Q: The target is the archaeal exosome complex component Rrp4.

Target sequence: MRRLVIPGELITERSVKLGGGVIAEDGGVHASTLGLLDEREGYVRVIPLSGRYNPKEGDFVIGVVSEAQNTYWVLDIRSPYRSILPGSEFHRELRGNERLRDLLPVGSAVYARIKEVTKTKGVFTTLRWRGTRVLNEGYLLDVSPSKIPRIIGKKDSMINVLRKEGGCKIIAGHNGVVWIEGSPERTAIIIEAIRYIEENSHRGGLTDHIKEMITQKRSEI

Starting binder: MSLKEKERKIIEKSYDWILDWFEYKREIVESSSDSSDKEEKLKKIDEKEKQIKKVFKKRLKKADQ

In silico complex, binder last:
């Protein structure tokens, strides 16, 4: 069971590897954000209570199924608000006795469009829009939603360099989730490139630098 | 900071990034009320994580040289 922690709270005095939401201070590891403590052997992090993504109608997001109910799925889209994928919005007509949990089990990933955000912050999504689909296989990353425009680049310039030079399928959701499908070796290089972009988003000439970086890293495989 | 040190830090942070994703995915599956294929789903998650961890560990060893 995970417990709630608040900023500044001491988590442990042990030497552990640090994930997100924690900082090392004199004599211990402290929470740096409000959230749920996630402790494992030799590793700690804090999972924020809410995601950083603010849903907007028309956005394309990558969501992970967290619940499969009788007539809808709940998607985690890294938002403070609950997101719903109605069964009627699946990419095809449902057959007689099909159960939603068998079609998209918990843990499944989808690339979905936000169809509506209500005044009460109900978020409704669809897989019945061009380009939406179920994401099988591959790896997901959480990046800051504010960095997604830099990862995509003007007229897809950066993401196309990542795809072409990296040799992977890549989809970037407006919600800060990125999907990568390729060999583990190629995927690792892409993750490193995306990490570099996130940390160096203000630099000029970044696209050319990323192209050179991926070329160099792939030659070393 | 040297170029070699910068490269090693990027690889290390990237490794931590992907580990966080796999732990998140396991939590989603483990918290599910549907137990019919939970063990098999968790096994597939573990196998996939093992593949990418091996790659990052190799890349970290090279960066430390």
């Amino acid at each position: 069971m995970r417990r709630l922690v608040i900023p500044g709270e001491l988590i442990t005095e042990r030497s552990v590897k640090l994930g997100g939401g924690v900082i090392a201070e004199d004599g211990g590891v402290h929470a740096s954000t409000l959230g749920l403590l996630d402790e494992r052997e030799g590793y700690v992090r804090v999972i924020p209570l809410s995601g950083r993504y603010n849903p907007k109608e028309g956005d394309f997001v990558i969501g992970v199924v967290s619940e499969a109910q009788n007539t809808y799925w709940v998607l985690d889209i890294r938002s403070p608000y609950r997101s719903i994928l109605p069964g009627s919005e699946f990419h095809r007509e449902l057959r007689g006795n099909e159960r939603l949990r068998d079609l998209l089990p918990v843990g499944s990933a989808v690339y979905a469009r936000i169809k509506e955000v209500t005044k009460t912050k109900g978020v409704f999504t669809t897989l019945r829009w061009r380009g939406t689909r179920v994401l099988n296989e591959g790896y997901l990353l959480d990046v800051s939603p504010s960095k997604i425009p830099r990862i995509i680049g003007k007229k897809d310039s950066m993401i196309n360099v990542l795809r072409k030079e990296g040799g992977c399928k890549i989809i970037a959701g407006h919600n800060g989730v990125v999907w990568i499908e390729g060999s583990p070796e190629r995927t690792a290089i892409i993750i490193e490139a995306i990490r570099y972009i996130e940390e160096n988003s203000h630099r000029g000439g970044l696209t050319d630098h990323i192209k050179e970086m991926i070329t160099q890293k792939r030659s070393e495989i | 900071m040297s170029l070699k040190e910068k490269e090693r830090k990027i690889i290390e942070k990237s490794y931590d990034w992907i580990l966080d994703w796999f732990e998140y995915k396991r939590e989603i599956v483990e918290s599910s009320s549907d137990s019919s294929d939970k063990e098999e789903k968790l096994k597939k998650i573990d196998e996939k994580e093992k593949q990418i961890k091996k790659v990052f560990k190799k890349r970290l060893k090279k960066a430390d040289q």

A: Every structure here, and every rise, fall or tie in binding, is a computed estimate rather than a measurement.

Q: Is predicted binding better after the binder edits E27W, K48L and V55N, or not?

A: Not. It's far worse. Binder Lys48 had a salt bridge with target Glu137 and a hydrogen bond to the Gly138 backbone, while binder Val55 rested against target Pro184 and Glu185. The variant docks differently, with its Trp27 against target Ile148, Pro149, Ile152 and His174. No single edit can be blamed, and the starting design remains the incumbent.

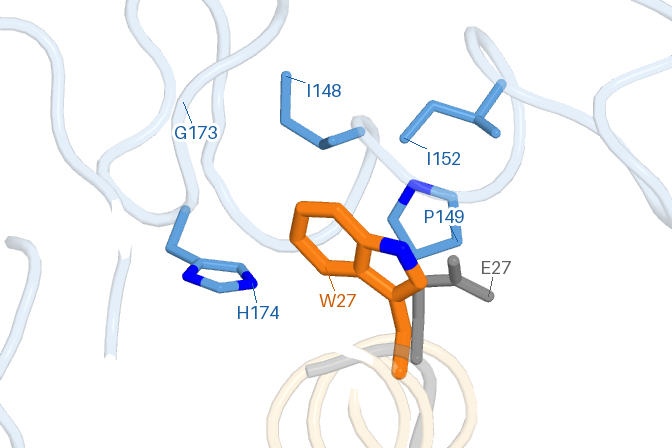
E27W near target Ile148, Pro149, Ile152 and His174, with the old binder laid onto the new pose, the old side chain gray, the new orange and target residues blue. The close-ups each come from a single predicted structure, whose polar contacts are dashed; the discussion ignores those that don't recur across predictions.

Q: What happens to binding in the E7K variant?

A: It likely stays put. Glu7, in the binder's first helix, pairs with target Lys217 but also sits near the like-charged Glu220. Lysine only grazes Glu220. Losing an attraction and a repulsion together may roughly cancel out. The edit is not kept.

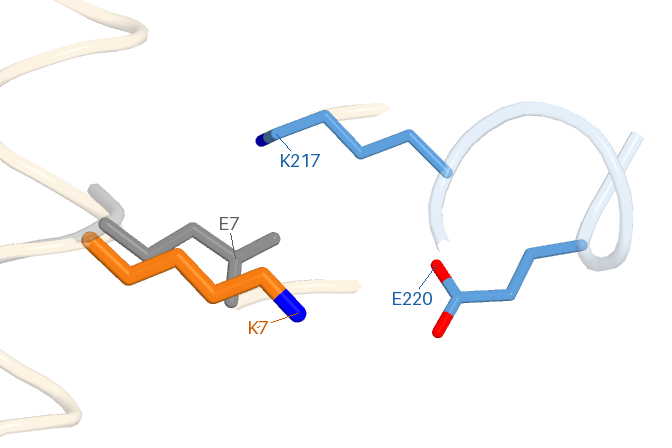
E7K beside target Lys217 and Glu220.

Q: Following K13W, I18L and V55L, how does the binder compare with the incumbent?

A: It is predicted to bind far worse, with no reliable placement on the target. Tryptophan cannot keep binder Lys13's salt bridge to target Glu199. The leucines reshape side chains that met target Tyr139 and Ile191 (Ile18) and Pro184 and Glu185 (Val55). Any of these could matter, and all are discarded.

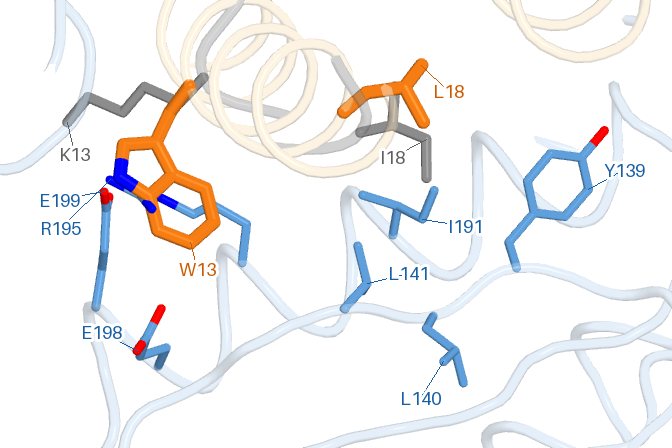
K13W and I18L laid onto the earlier pose, near target Tyr139, Ile191, Arg195 and Glu199.

Q: Would the binder bind better or worse after F22L?

A: Worse, the predictions say. Binder Phe22 lies against target Tyr139, whereas leucine finds no lasting contact. Gains elsewhere, including binder Lys62 pairing with target Glu220, do not compensate. The larger aromatic ring is probably needed to reach the tyrosine, so Phe22 stays.

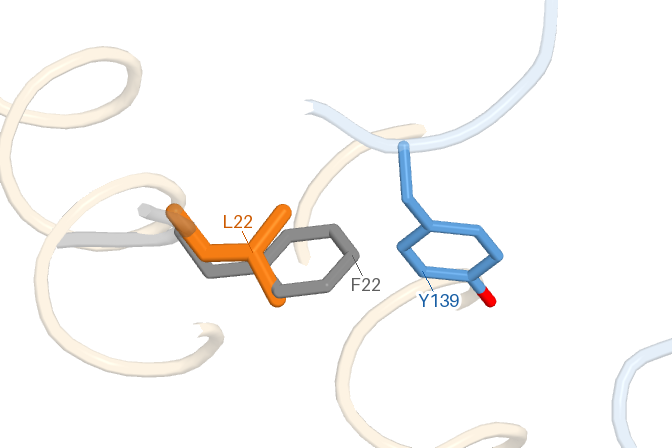
F22L beside target Tyr139.

Q: Does V55M improve binding, or is it a liability?

A: It's a large predicted liability. Val55, on the binder's second helix, nestles against target Pro184 and Glu185 at the start of a helix. With methionine, the complex has no dependable arrangement. This spot may suit a compact side chain better than a long, flexible one, so valine remains.

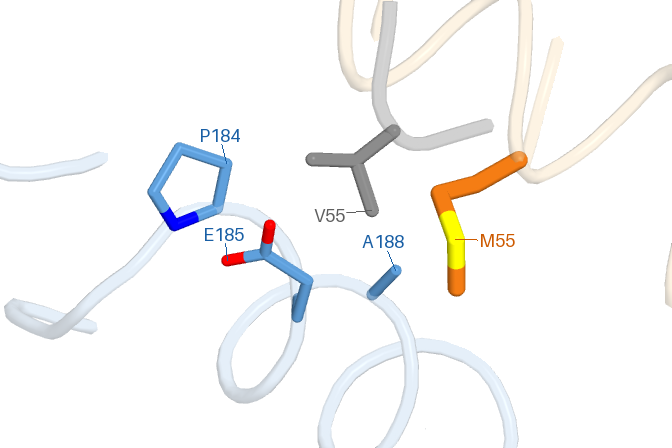
V55M near target Pro184, Glu185 and Ala188.

Q: Is predicted binding better after I11R?

A: No, it's worse. Like binder Ile11, the arginine leans on target Glu192, and it adds salt bridges to Glu192 and Glu220. It also brings positive charge near target Lys217. That repulsion, or the cost of immobilizing a flexible charged group, may outweigh the new pairs. The incumbent keeps isoleucine.

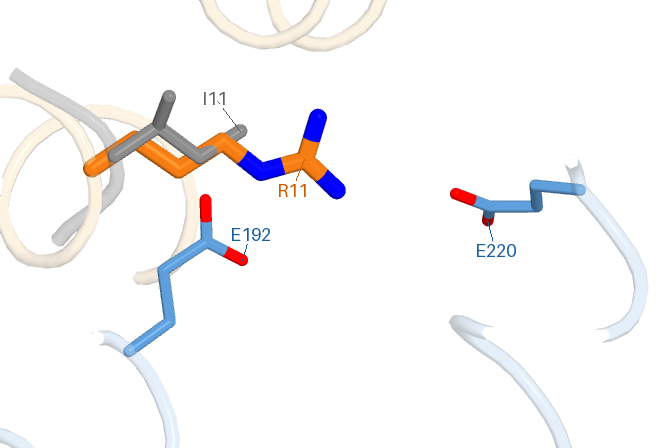
I11R with target Glu192 and Glu220.

Q: What happens to binding with S14R?

A: It likely goes down sharply. Binder Ser14 sits against Ile191 and Glu192 on a target helix. In the variant the binder shifts, its Arg14 merely brushes target Asp76, and its Ile10 loses target Glu192 and Arg195. There seems to be too little room for arginine where serine fits. Serine stays.

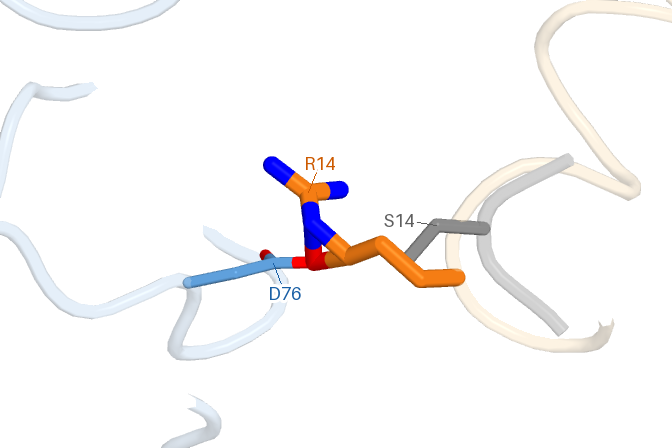
S14R near target Asp76, with the old binder laid onto the new pose.

Q: With S14Q, S32M and R59W, how does the binder compare with the incumbent?

A: Its computed binding is far worse, and its position is uncertain. The edits enlarge binder Ser14, replace the loop residue Ser32 that touched target Val106, and remove binder Arg59's salt bridge to target Glu192. Crowding at position 14 is plausible, but this step doesn't isolate it. None is kept.

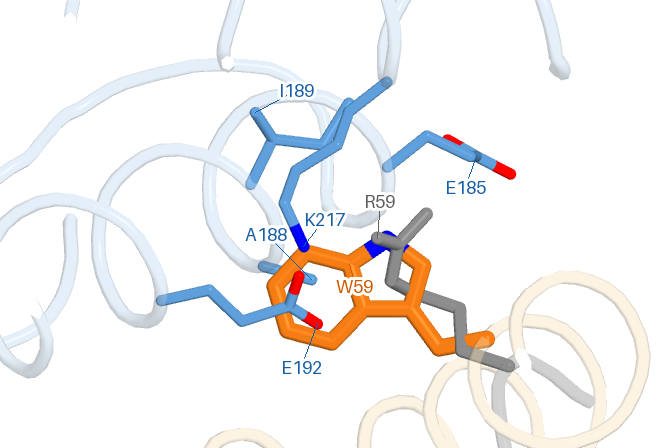
R59W laid onto the earlier pose, near target Ala188, Glu192 and Lys217.

Q: Would the binder bind better or worse after S14K?

A: Much worse, according to the model, which finds no convincing complex. Lysine might in principle pair with target Glu192, but it must fit where binder Ser14 meets that residue and Ile191. As with arginine, size appears to outweigh charge pairing. The incumbent stands.

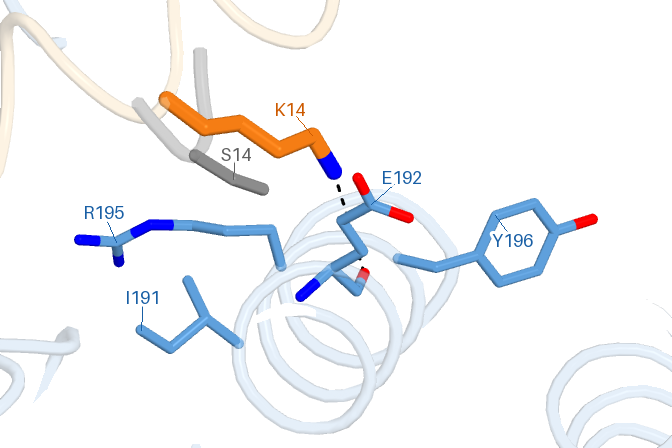
S14K among target Ile191, Glu192, Arg195 and Tyr196.

Q: Does K48R help binding, or is it a liability?

A: It's a predicted liability. Arginine keeps binder Lys48's hydrogen bond to the target's Gly138 backbone and its contact with Tyr139, but loses the Glu137 salt bridge and the snug fit against Gly138. The charge is unchanged, so arginine's broad, flat tip probably fits this loop less well. Lysine is retained.

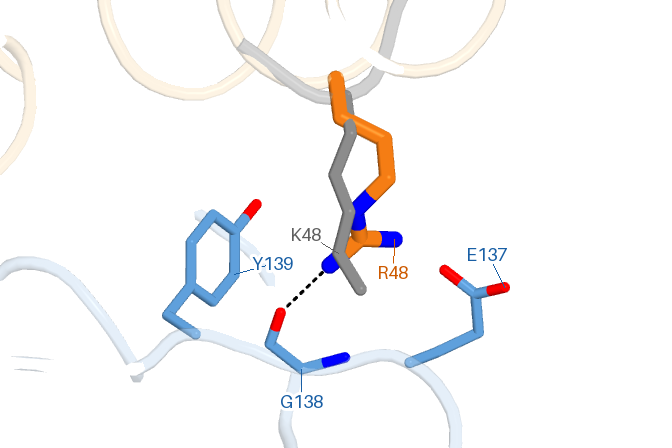
K48R beside target Glu137, Gly138 and Tyr139.

Q: Is predicted binding better after I11Y, W17M and K41V?

A: Not better; about unchanged. Binder Tyr11 keeps isoleucine's contact with target Glu192 and hydrogen-bonds to Lys217. Binder Trp17 spanned target Leu141, Val143, Ile191, Ile194, Arg195 and Glu198, while methionine retains only Leu141 and Arg195. Binder Val41 loses lysine's faint touch on target Pro105 and Val106.

Meanwhile, binder Trp21 gains target Val177 and a hydrogen bond to Asp142. Gains and losses may balance, and the edits are not adopted.

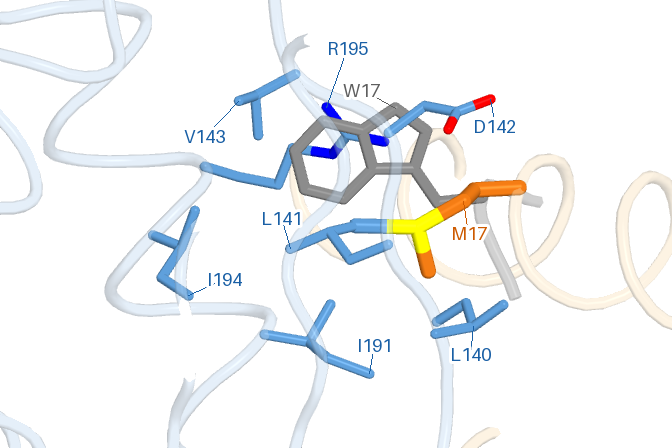
W17M near target Leu141, Val143, Ile191, Ile194 and Arg195.

Q: What happens to binding in the variant with E7A, S14N and K25Y?

A: It likely drops a long way, and no trustworthy docking emerges. Alanine removes binder Glu7's salt bridge to target Lys217, and tyrosine replaces a lysine that skimmed target Gly107. Asparagine again enlarges binder position 14, making it a suspect, though an unconfirmed one. The incumbent is unchanged.

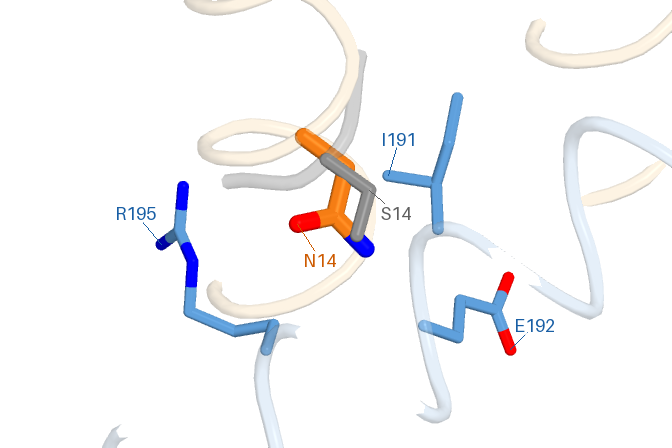
S14N near target Ile191, Glu192 and Arg195.

Q: Following I11V, S14K and I18T, how does the binder compare with the incumbent?

A: It is expected to bind far worse, again without a settled position. Valine shortens the binder side chain against target Glu192, and threonine puts a polar group where binder Ile18 met target Tyr139 and Ile191. S14K alone already gives this outcome, so little can be learned about the other edits. None carries forward.

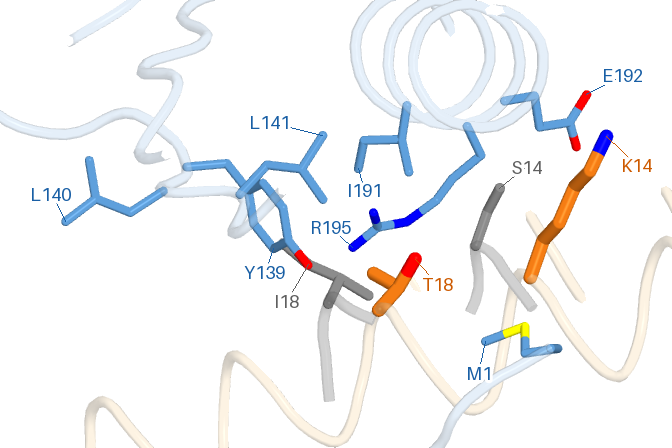
S14K and I18T near target Tyr139, Ile191, Glu192 and Arg195.

Q: Would the binder bind better or worse after D34Q, R59V and K62M?

A: Far worse in the prediction, which cannot place it with confidence. Binder Asp34 only grazed target Arg101, but Arg59 paired with target Glu192 and Lys62 hydrogen-bonded to the target's Glu220 backbone. Losing both polar links may loosen the end of the second helix, though their separate effects are unknown. The edits are dropped.

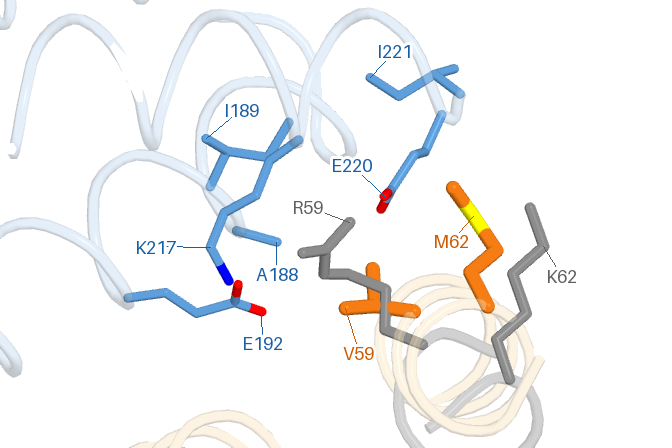
R59V and K62M laid onto the earlier pose, near target Glu192, Lys217 and Glu220.

Q: Does W17A improve binding, or is it a liability?

A: It greatly improves predicted binding. Alanine gives up binder Trp17's broad contact, only lightly meeting target Leu141 and Arg195, and binder Ile10 and Lys13 no longer rest on Arg195. Binder Trp21, however, gains target Leu141 and Val177.

The contacts alone don't explain so large a gain. Perhaps the bulky ring kept the helix from seating well, a problem methionine may only partly relieve. This variant becomes the incumbent.

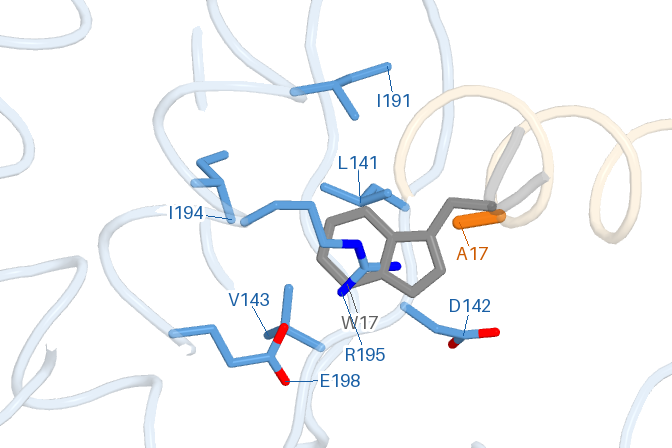
W17A near target Leu141, Val143, Ile191, Ile194, Arg195 and Glu198.

Q: Is predicted binding better after I10L, W21S and R59L, on top of W17A?

A: Better, yes. Binder position 10 keeps target Tyr196 and trades Glu192 for Arg195. Binder Ser21 gives up tryptophan's contacts, including target Val64, Leu140 and Val177, but hydrogen-bonds to both the side chain and backbone of Asp142. Binder Leu59 loses arginine's salt bridge to target Glu192, along with its unfavorable closeness to Lys217.

Elsewhere, binder Lys48 loses its hydrogen bond to target Gly138. A closer polar fit and less repulsion may outweigh the losses, but no edit can take the credit alone. All three are kept.

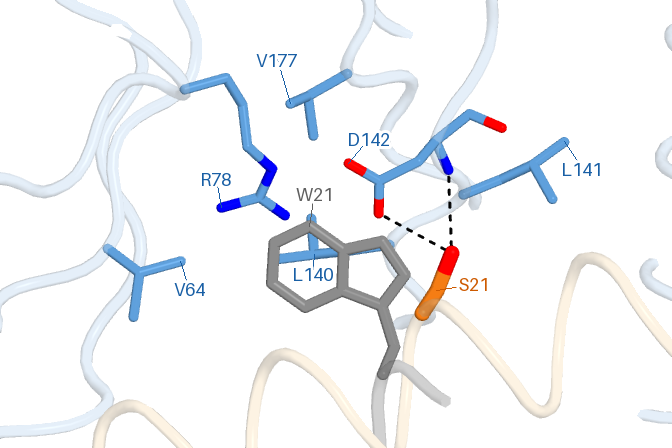
W21S near target Val64, Leu140, Leu141, Asp142 and Val177.

Q: Which design is best overall?

A: The one combining I10L, W17A, W21S and R59L. It has a confidently modelled interface and is predicted to bind far better than the start.

Final binder: MSLKEKERKLIEKSYDAILDSFEYKREIVESSSDSSDKEEKLKKIDEKEKQIKKVFKKLLKKADQ

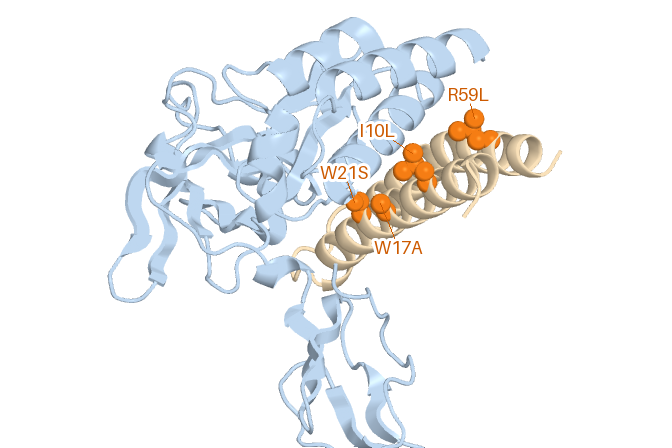
The final complex, with the target pale blue, the binder pale orange and side chains that differ from the start as orange spheres.

Q: What does this target want from a binder?

A: The predictions favor small side chains where the binder's first helix meets the target: Ser14 against target Ile191 and Glu192, and Ala17 by Arg195. Around them, binder Leu10, Ile18 and Phe22 offer nonpolar surfaces to target Tyr196, Ile191 and Tyr139, respectively. Binder Lys13 pairs with target Glu199, while Ser21 and Tyr24 hydrogen-bond to target Asp142 and Asp76, though these roles are not tested singly.

On the second helix, the predictions favor lysine at 48 beside target Gly138 and Tyr139, and compact valine at 55 against target Pro184. Binder Ile52 and Phe56, never varied, cover target Ala188 and its neighbors.

They argue against enlarging position 14, tryptophan at 17, leucine at 22, methionine at 55, and arginine at 11 or 48. On this surface, the predictions appear to reward a close fit more than extra bulk or added salt bridges.